User: My target is a bacterial DNA-binding transcriptional regulator of the PadR family.

Target sequence: MSMQEPTFLVLTTLAGPPLHGYGIMQAVAELSDGTVTIRPGTLYAALDRLTGEGVVEVAREEHTSGGRLRRYYQLTPHGSQMLHTEAQHRRRLAGIAVRRLSALGGPSATAPVPHPA

Starting 71-residue minibinder: SVEIIEKKIAKILLKLLKKYPDSPFVRRFVQMKMQELSQLVSSGASRAQMMDLYDEVYWFSQEVDDDSDDQ

Predicted starting complex, target first:
């Protein structure tokens, strides 16, 4: 399954204590050094979709002092497995890239033969 | 009406910077939304587009306030 970077970051923030939407948004921005900032509407649409897919779940709900509903999300066991699989996939691809870059430090692909024709 | 919505967005964003001067997260959100506001105004955005931005900025301001009060 190809996982988009914002989704990967959201799931990564939930590999820990449960977080409410604002907390997830803040953590995604921190993890990406500000290069990924998820819009609130996009975040809640993603959380709804991931909940429907059984990847995340509401761990608890509470009301703020202002009376607004605040939902704390967490990974399901399925979501944890999906994230782990995706993380290993990304680690493997990064390793391939590093190894191929290292190979470029050797002889050029156009290195001259001992006696060119 | 579009001009009124624009002024409301700007007012909330300015208030956020004043209330949370030491938050890089709030500062980056405000910078990003100021840029979005400027783009919408320059492109002649509809009232509906301006209201969508207003709703997002208002929601963020309420979440930041609640998070600060609940911490």
């Amino acid at each position: 399954m190809s996982m988009q970077e914002p989704t990967f970051l959201v799931l990564t923030t939930l590999a820990g204590p449960p977080l409410h939407g604002y907390g997830i948004m803040q953590a995604v921005a921190e993890l990406s050094d500000g290069t990924v900032t998820i819009r609130p509407g996009t975040l809640y649409a993603a959380l709804d979709r991931l909940t429907g897919e059984g990847v995340v779940e509401v761990a608890r709900e509470e009301h703020t002092s202002g009376g607004r509903l605040r939902r704390y999300y967490q990974l399901t066991p399925h979501g944890s497995q999906m994230l782990h699989t995706e993380a290993q996939h990304r680690r493997r691809l990064a390793g391939i890239a590093v190894r191929r870059l290292s190979a470029l430090g050797g002889p050029s692909a156009t290195a001259p033969v001992p006696h060119p024709a | 009406s579009v001009e009124i919505i624009e002024k409301k967005i700007a007012k909330i964003l300015l208030k956020l910077l004043k209330k949370y001067p030491d938050s890089p997260f709030v500062r980056r959100f405000v910078q990003m939304k100021m840029q979005e506001l400027s783009q919408l105004v320059s492109s002649g955005a509809s009232r509906a587009q301006m209201m969508d931005l207003y709703d997002e900025v208002y929601w963020f301001s309420q979440e930041v306030d609640d998070d600060s009060d609940d911490q």

How does the binder sit?

Reply: All structures and binding effects here are computed, not measured. The binder uses its second and third helices. Its Phe25, Phe29, Trp59 and Phe60 cover a helical patch around the target's Tyr22, Met25, Pro40 and Tyr44. Its Glu36 and Glu56 pair with the target's loop residue Arg39, while its acidic C-terminal end meets the target's Arg68 and Arg70 on strands. This is our initial working design.

User: The first round is p.Glu63Lys with p.Asp67Asn. Both original residues touch the target's Tyr22, and Glu63 forms salt bridges with its Arg68 and Arg70. Would this help or hurt?

Reply: Hurt, by prediction. No reliable binding arrangement emerges. Lysine facing two arginines probably turns attraction into repulsion, though losing Asp67 may contribute.

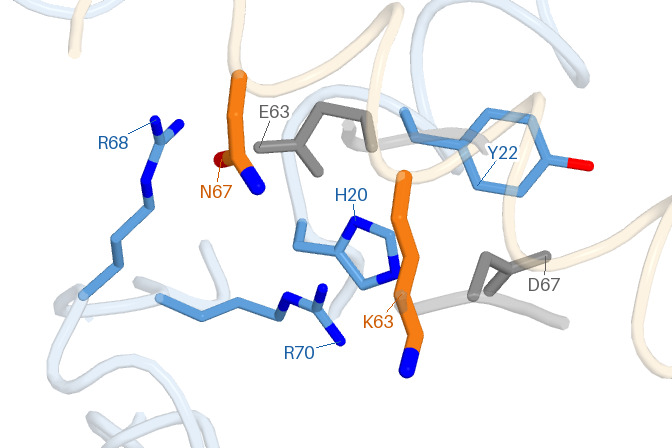
The binder's p.Glu63Lys and p.Asp67Asn near target Tyr22, Arg68 and Arg70, with old side chains gray, new ones orange and target residues blue. These views use one predicted model apiece and draw its polar contacts as dashes; the description keeps to bonds found in a majority of the models.

User: Take p.Glu36Gln with p.Asp67Glu. Glu36 pairs with the target's Arg39, and Asp67 rests against its Tyr22. Is binding increased, decreased or unchanged?

Reply: Predicted binding is decreased, and the binder's placement becomes uncertain. Glutamine cannot form the salt bridge, and the longer glutamate may fit poorly. Either could be responsible.

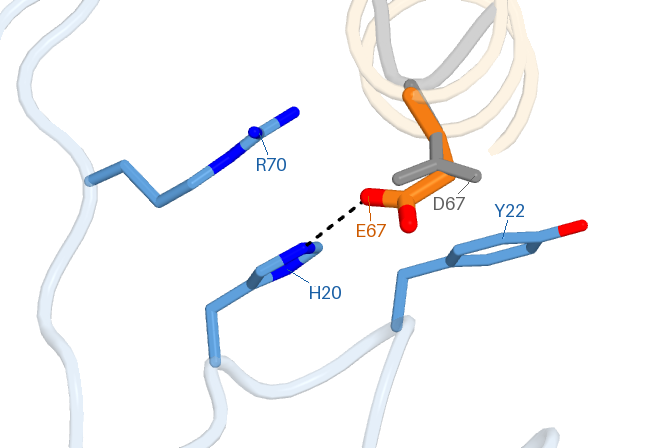
The binder's p.Asp67Glu beside target His20, Tyr22 and Arg70.

User: Consider p.Phe29Leu with p.Trp59Tyr. Both original rings contact the target's Met25, and Trp59 also reaches its Pro40 and Tyr44. Should this bind worse than the working design?

Reply: Yes, it is expected to bind worse, with no dependable docking. Both side chains shrink, plausibly leaving the hydrophobic patch underfilled.

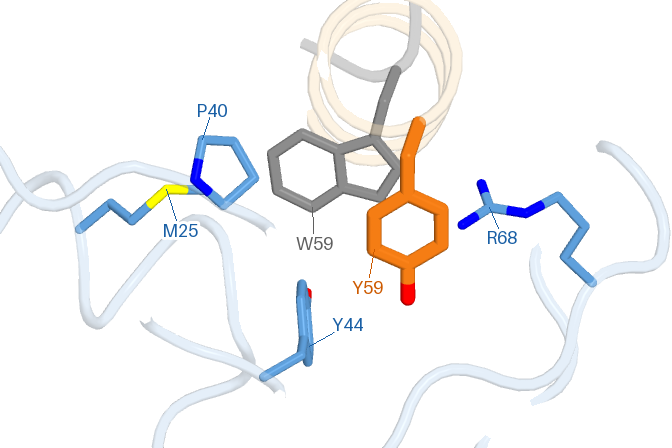
The binder's p.Trp59Tyr near target Met25, Pro40 and Tyr44.

User: Would p.Glu56Asp help or hurt? Glu56 pairs with the target's Arg39 and touches its Pro40.

Reply: Neither, really, in the prediction. Aspartate keeps both contacts and adds a hydrogen bond to the backbone of the target's Gly41. Either acid seems to serve, and the working design stays as it is.

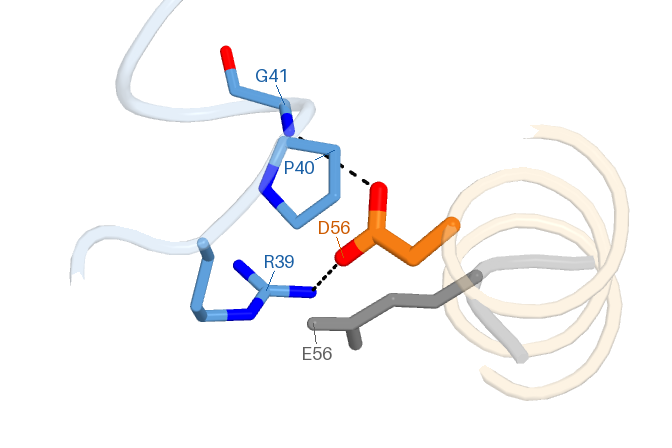
The binder's p.Glu56Asp beside target Arg39, Pro40 and Gly41.

User: How would you classify p.Asp69Arg? Asp69, late in the third helix, has no lasting target contact.

Reply: Computed binding is increased. Arg69 hydrogen-bonds to the target's Ser65, probably because its long side chain reaches a loop that aspartate cannot. The change enters the working design.

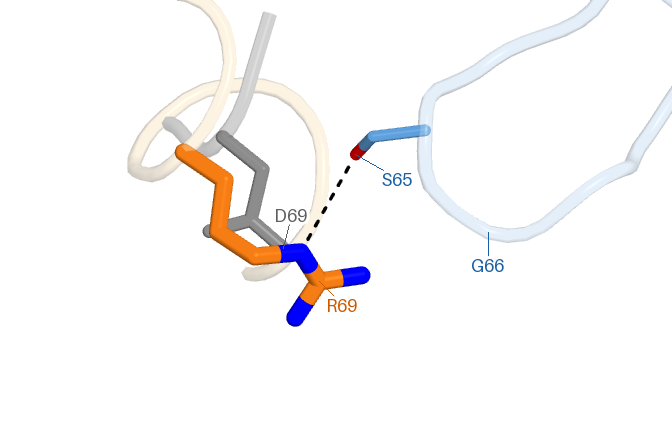
The binder's p.Asp69Arg near target Ser65 and Gly66.

User: Should p.Phe29Tyr with p.Glu56Phe bind worse? Phe29 touches the target's Met25, and Glu56 its Arg39 and Pro40.

Reply: Yes, far worse by prediction, and no convincing complex forms. Phe56 trades a salt bridge for bulk, while Tyr29 brings a hydroxyl to a greasy contact. Their effects cannot be separated.

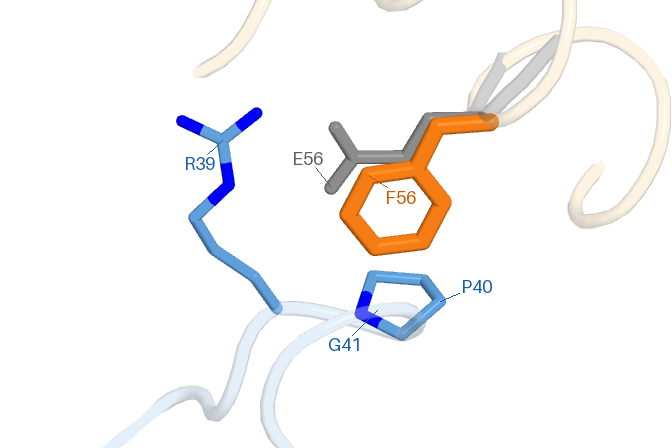
The binder's p.Glu56Phe near target Arg39, Pro40 and Gly41, overlaid on the earlier design's pose.

User: Would p.Trp59Leu with p.Phe60Trp help or hurt? Both original rings lie against the target's Tyr22 and Met25, with Trp59 extending to its Pro40 and Tyr44.

Reply: Hurt, badly, according to the model, which cannot place the binder reliably. Both positions remain hydrophobic, so shape probably matters as well as greasiness.

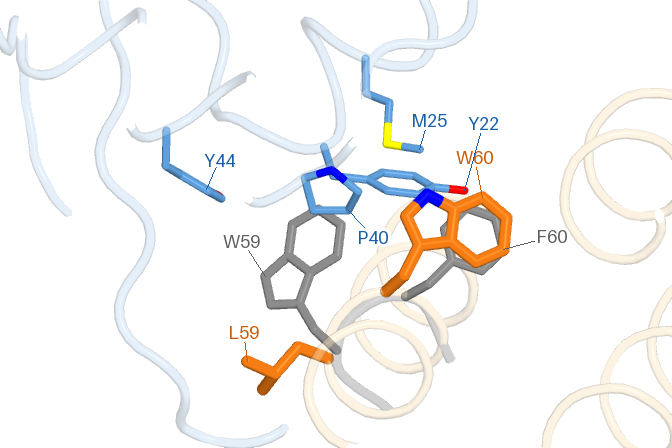
The binder's p.Trp59Leu and p.Phe60Trp near target Tyr22, Met25, Pro40 and Tyr44, overlaid on the earlier design's pose.

User: Classify p.Glu36Gln with p.Glu63Gln. Glu36 pairs with the target's Arg39, and Glu63 with its Arg68 and Arg70 while touching its Tyr22.

Reply: Predicted binding is sharply decreased, with no settled orientation. Glutamine keeps roughly the same shape, so the lost negative charge is the likely cause.

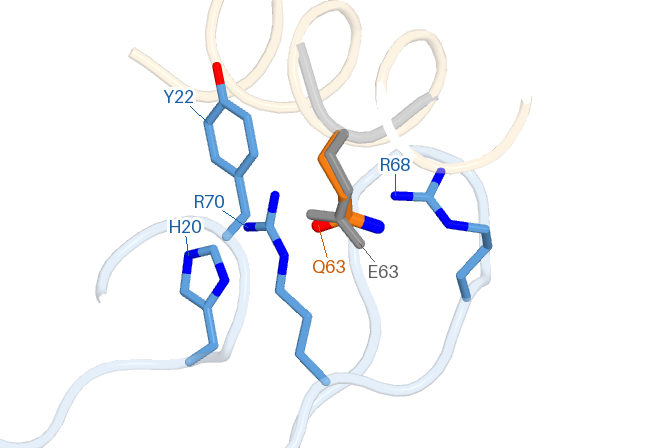
The binder's p.Glu63Gln near target Tyr22, Arg68 and Arg70, overlaid on the earlier design's pose.

User: Should p.Glu36Lys with p.Trp59Asp bind worse? Glu36 pairs with the target's Arg39, and Trp59 spans its Tyr22, Met25, Pro40 and Tyr44.

Reply: Yes, it is modelled as far worse, without a trustworthy fit. Lysine would repel the arginine, and aspartate replaces a broad ring with a small charged group. Either could disrupt the interface.

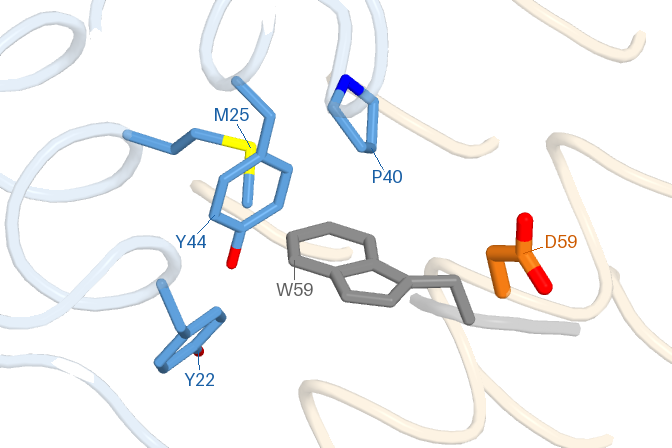
The binder's p.Trp59Asp near target Tyr22, Met25, Pro40 and Tyr44.

User: Would p.Glu56Asp with p.Asp70Glu help or hurt? Glu56 contacts the target's Arg39 and Pro40. Asp70 hydrogen-bonds to its Ser65 and pairs with its Arg70.

Reply: Help, the prediction says, and both changes are kept. Glu70 retains its salt bridge, nestles against the target's Ser65 and bonds to that residue's backbone. Asp56 keeps the proline contact but loses its salt bridge here, while the binder's Met32 gains contact with the target's Arg39. Since p.Glu56Asp alone made little difference earlier, Glu70's extra reach is the likelier explanation.

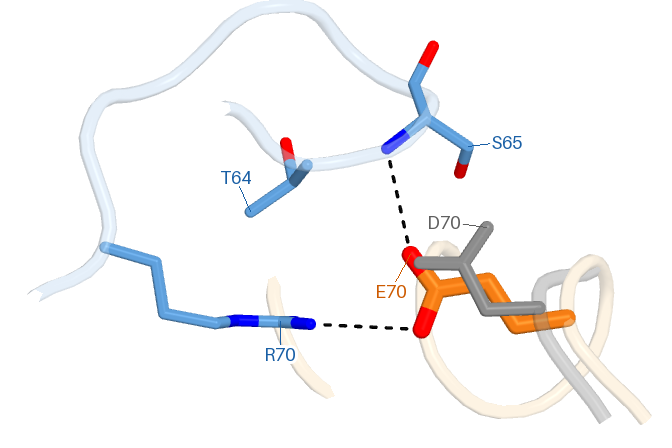
The binder's p.Asp70Glu beside target Thr64, Ser65 and Arg70.

User: Classify p.Ser23Asn with p.Gln62Asp. Ser23 lies in a binder loop without steady target contact. Gln62 touches the target's Arg68 and has a backbone hydrogen bond to it.

Reply: Computed binding is greatly decreased, and the docking is unresolved. An acid near arginine sounds attractive, but the shorter side chain may lose useful packing. The loop change could also matter.

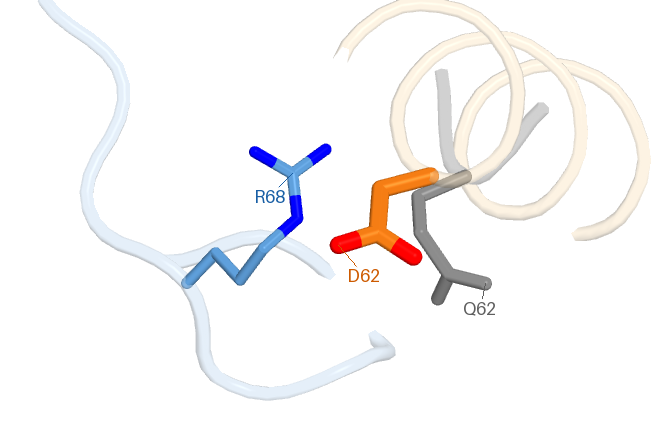
The binder's p.Gln62Asp beside target Arg68.

User: Should p.Glu6Ala bind worse? Glu6, in the first helix, makes no regular target contact.

Reply: No, about the same is expected. Alanine also stays clear of the target, which probably explains it, although the binder's Met32 slips off the target's Arg39. The change is not kept.

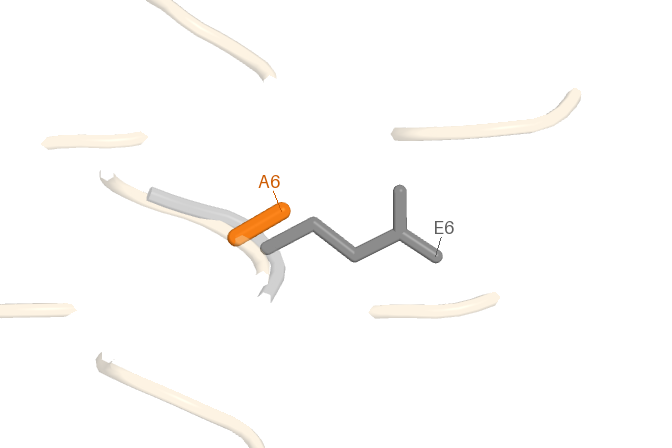
The binder's p.Glu6Ala, with no target residue close enough to draw.

User: Would p.Ser42Ala with p.Gln62Asp help or hurt? Ser42, in the second helix, has no steady target contact, while Gln62 meets the target's Arg68.

Reply: Hurt, and heavily, by prediction. Ala42 remains out of contact. Asp62 forms a salt bridge with the target's Arg68, but Gln62's contacts disappear. The binder's Asp66 and Glu70 also lose hydrogen bonds to the target's backbone at Gly66 and Ser65, and its Met32 leaves the target's Arg39. Asp62 is the common suspect in two poor variants, though never tested alone.

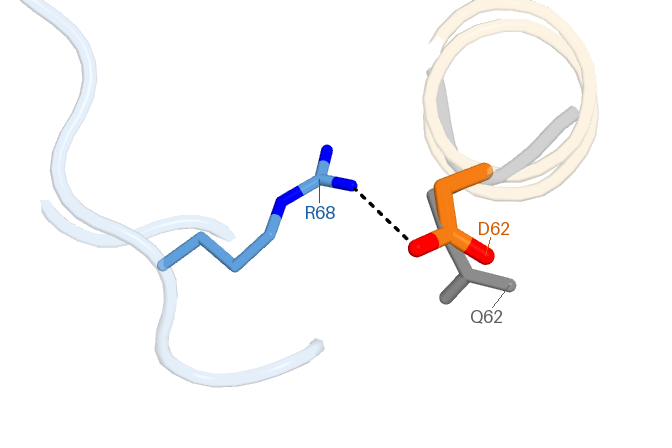
The binder's p.Gln62Asp next to target Arg68.

User: Classify p.Met32Leu with p.Lys33Gln. Met32 touches the target's Thr37 and Arg39, and Lys33 sits near that same arginine.

Reply: Predicted binding is greatly increased, and both join the working design. Leu32 keeps the threonine contact only, Gln33 just grazes the arginine, and the binder's Arg28 eases away from the target's Gly34. Relief of charge repulsion is a plausible reason, though leucine may contribute.

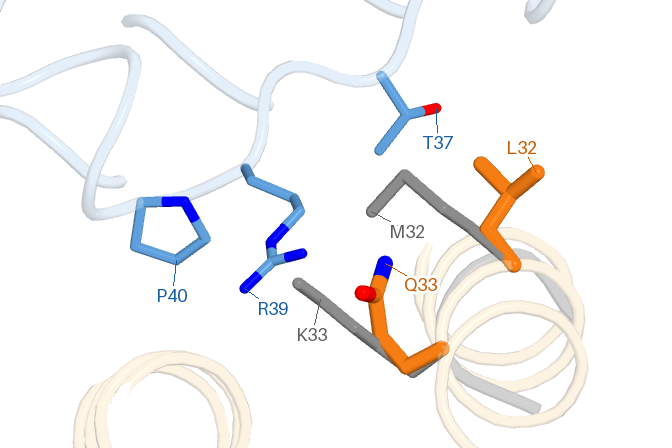
The binder's p.Met32Leu and p.Lys33Gln near target Thr37, Arg39 and Pro40.

User: Should p.Gln33Ile bind worse? Gln33 only brushes the target's Arg39.

Reply: No, the model has it about the same, so Gln33 stays. Isoleucine makes similarly faint contact. The binder's Glu36 and Leu53 gain packing against that arginine, and its Arg28 against the target's Gly34, without clear benefit. Being uncharged may be what counts at position 33.

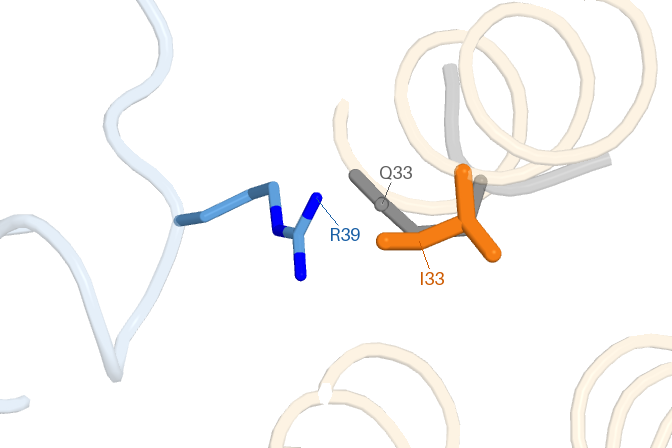
The binder's p.Gln33Ile beside target Arg39.

User: Would p.Phe25Met with p.Asp66Gln help or hurt? Phe25 covers the target's Tyr22, Met25, Gln26 and Ala29. Asp66 hydrogen-bonds to its Thr64, Ser65 and Gly66 and pairs with its Arg68.

Reply: Hurt considerably, as computed. The methionine misses the target's Ala29. Gln66 still touches its Thr64 and bonds to its Ser65, but loses the other bonds and the salt bridge. The binder's Glu70 also loosens from that serine. Both regions probably suffer.

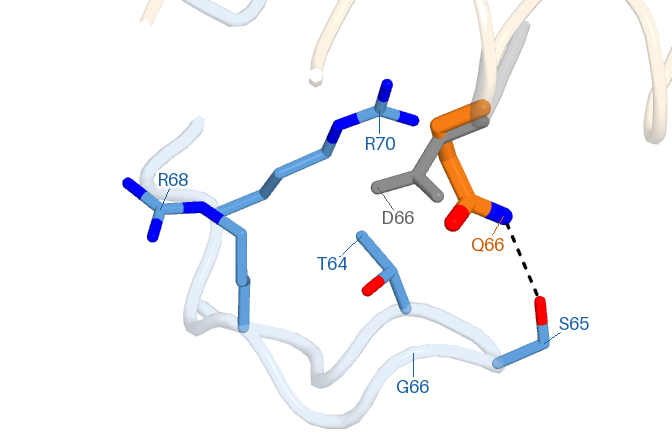
The binder's p.Asp66Gln near target Thr64, Ser65, Gly66, Arg68 and Arg70.

User: Classify p.Arg28Thr with p.Asp56Ser. Arg28 skims the target's Gly34 and Thr37. Asp56 now pairs with its Arg39, touches its Pro40 and bonds to its Gly41 backbone.

Reply: Predicted binding is strongly decreased. Thr28 remains peripheral, Ser56 keeps only the proline contact, and the binder's Gln62 loses packing against the target's Arg68. Losing the acid at position 56 seems the likelier cause, though it is not isolated.

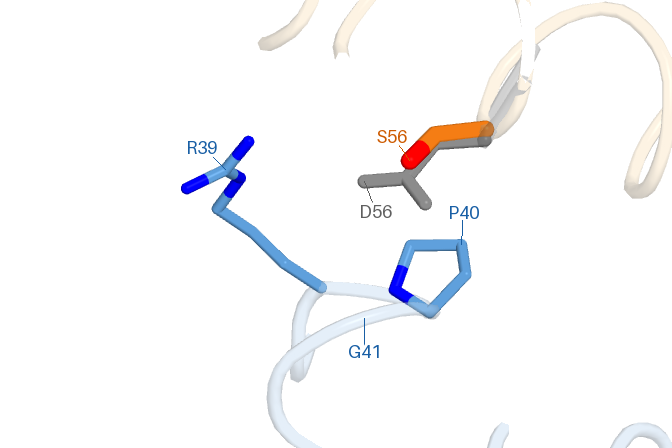
The binder's p.Asp56Ser beside target Arg39, Pro40 and Gly41.

User: Should p.Phe25Tyr with p.Asp52Asn bind worse? Phe25 covers the target's Tyr22, Met25, Gln26 and Ala29, while Asp52 lightly touches its Arg39.

Reply: Yes, far worse is expected. The binder's Tyr25 and Phe29 both lose contact with the target's Met25, while Asn52 stays marginal. The hydroxyl may displace the rings, and removing a charge near arginine may add to the cost.

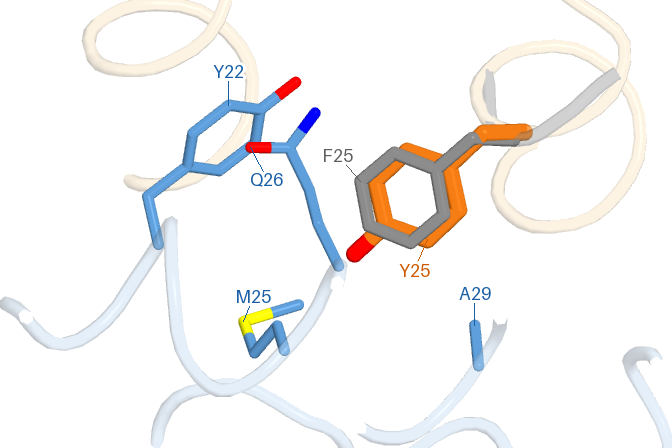
The binder's p.Phe25Tyr near target Tyr22, Met25, Gln26 and Ala29.

User: Which design comes out best?

Reply: The one carrying p.Met32Leu, p.Lys33Gln, p.Glu56Asp, p.Asp69Arg and p.Asp70Glu. It is predicted to bind far better than the start, with a confidently modelled interface.

Its sequence: SVEIIEKKIAKILLKLLKKYPDSPFVRRFVQLQMQELSQLVSSGASRAQMMDLYDDVYWFSQEVDDDSREQ

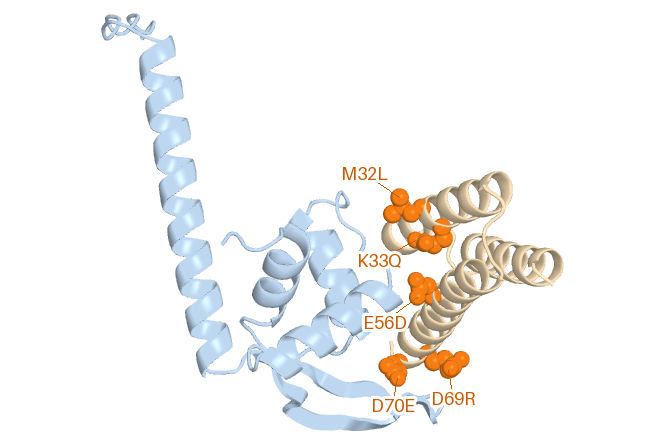
The final complex, with the target pale blue, the binder pale orange and side chains differing from the start as orange spheres.

User: What does this target want from a binder?

Reply: The predictions favor an aromatic core flanked by acids. The binder's Phe25, Phe29, Trp59 and Phe60 cover the patch around the target's Tyr22 and Met25. The target's Arg39 suits Glu36 and an acid at binder position 56, with Leu32 and an uncharged residue at 33 nearby. Its Arg68 and Arg70 suit the binder's Glu63, Asp66 and Glu70, alongside Gln62, while the long Arg69 and Glu70 side chains reach the target's Ser65.

The predictions disfavor reshaping those rings, neutralizing or reversing those acids, placing lysine beside the target's arginines, and shortening Gln62 to aspartate. Most of that evidence comes from paired changes, so it is firmer for the overall pattern than for any single position.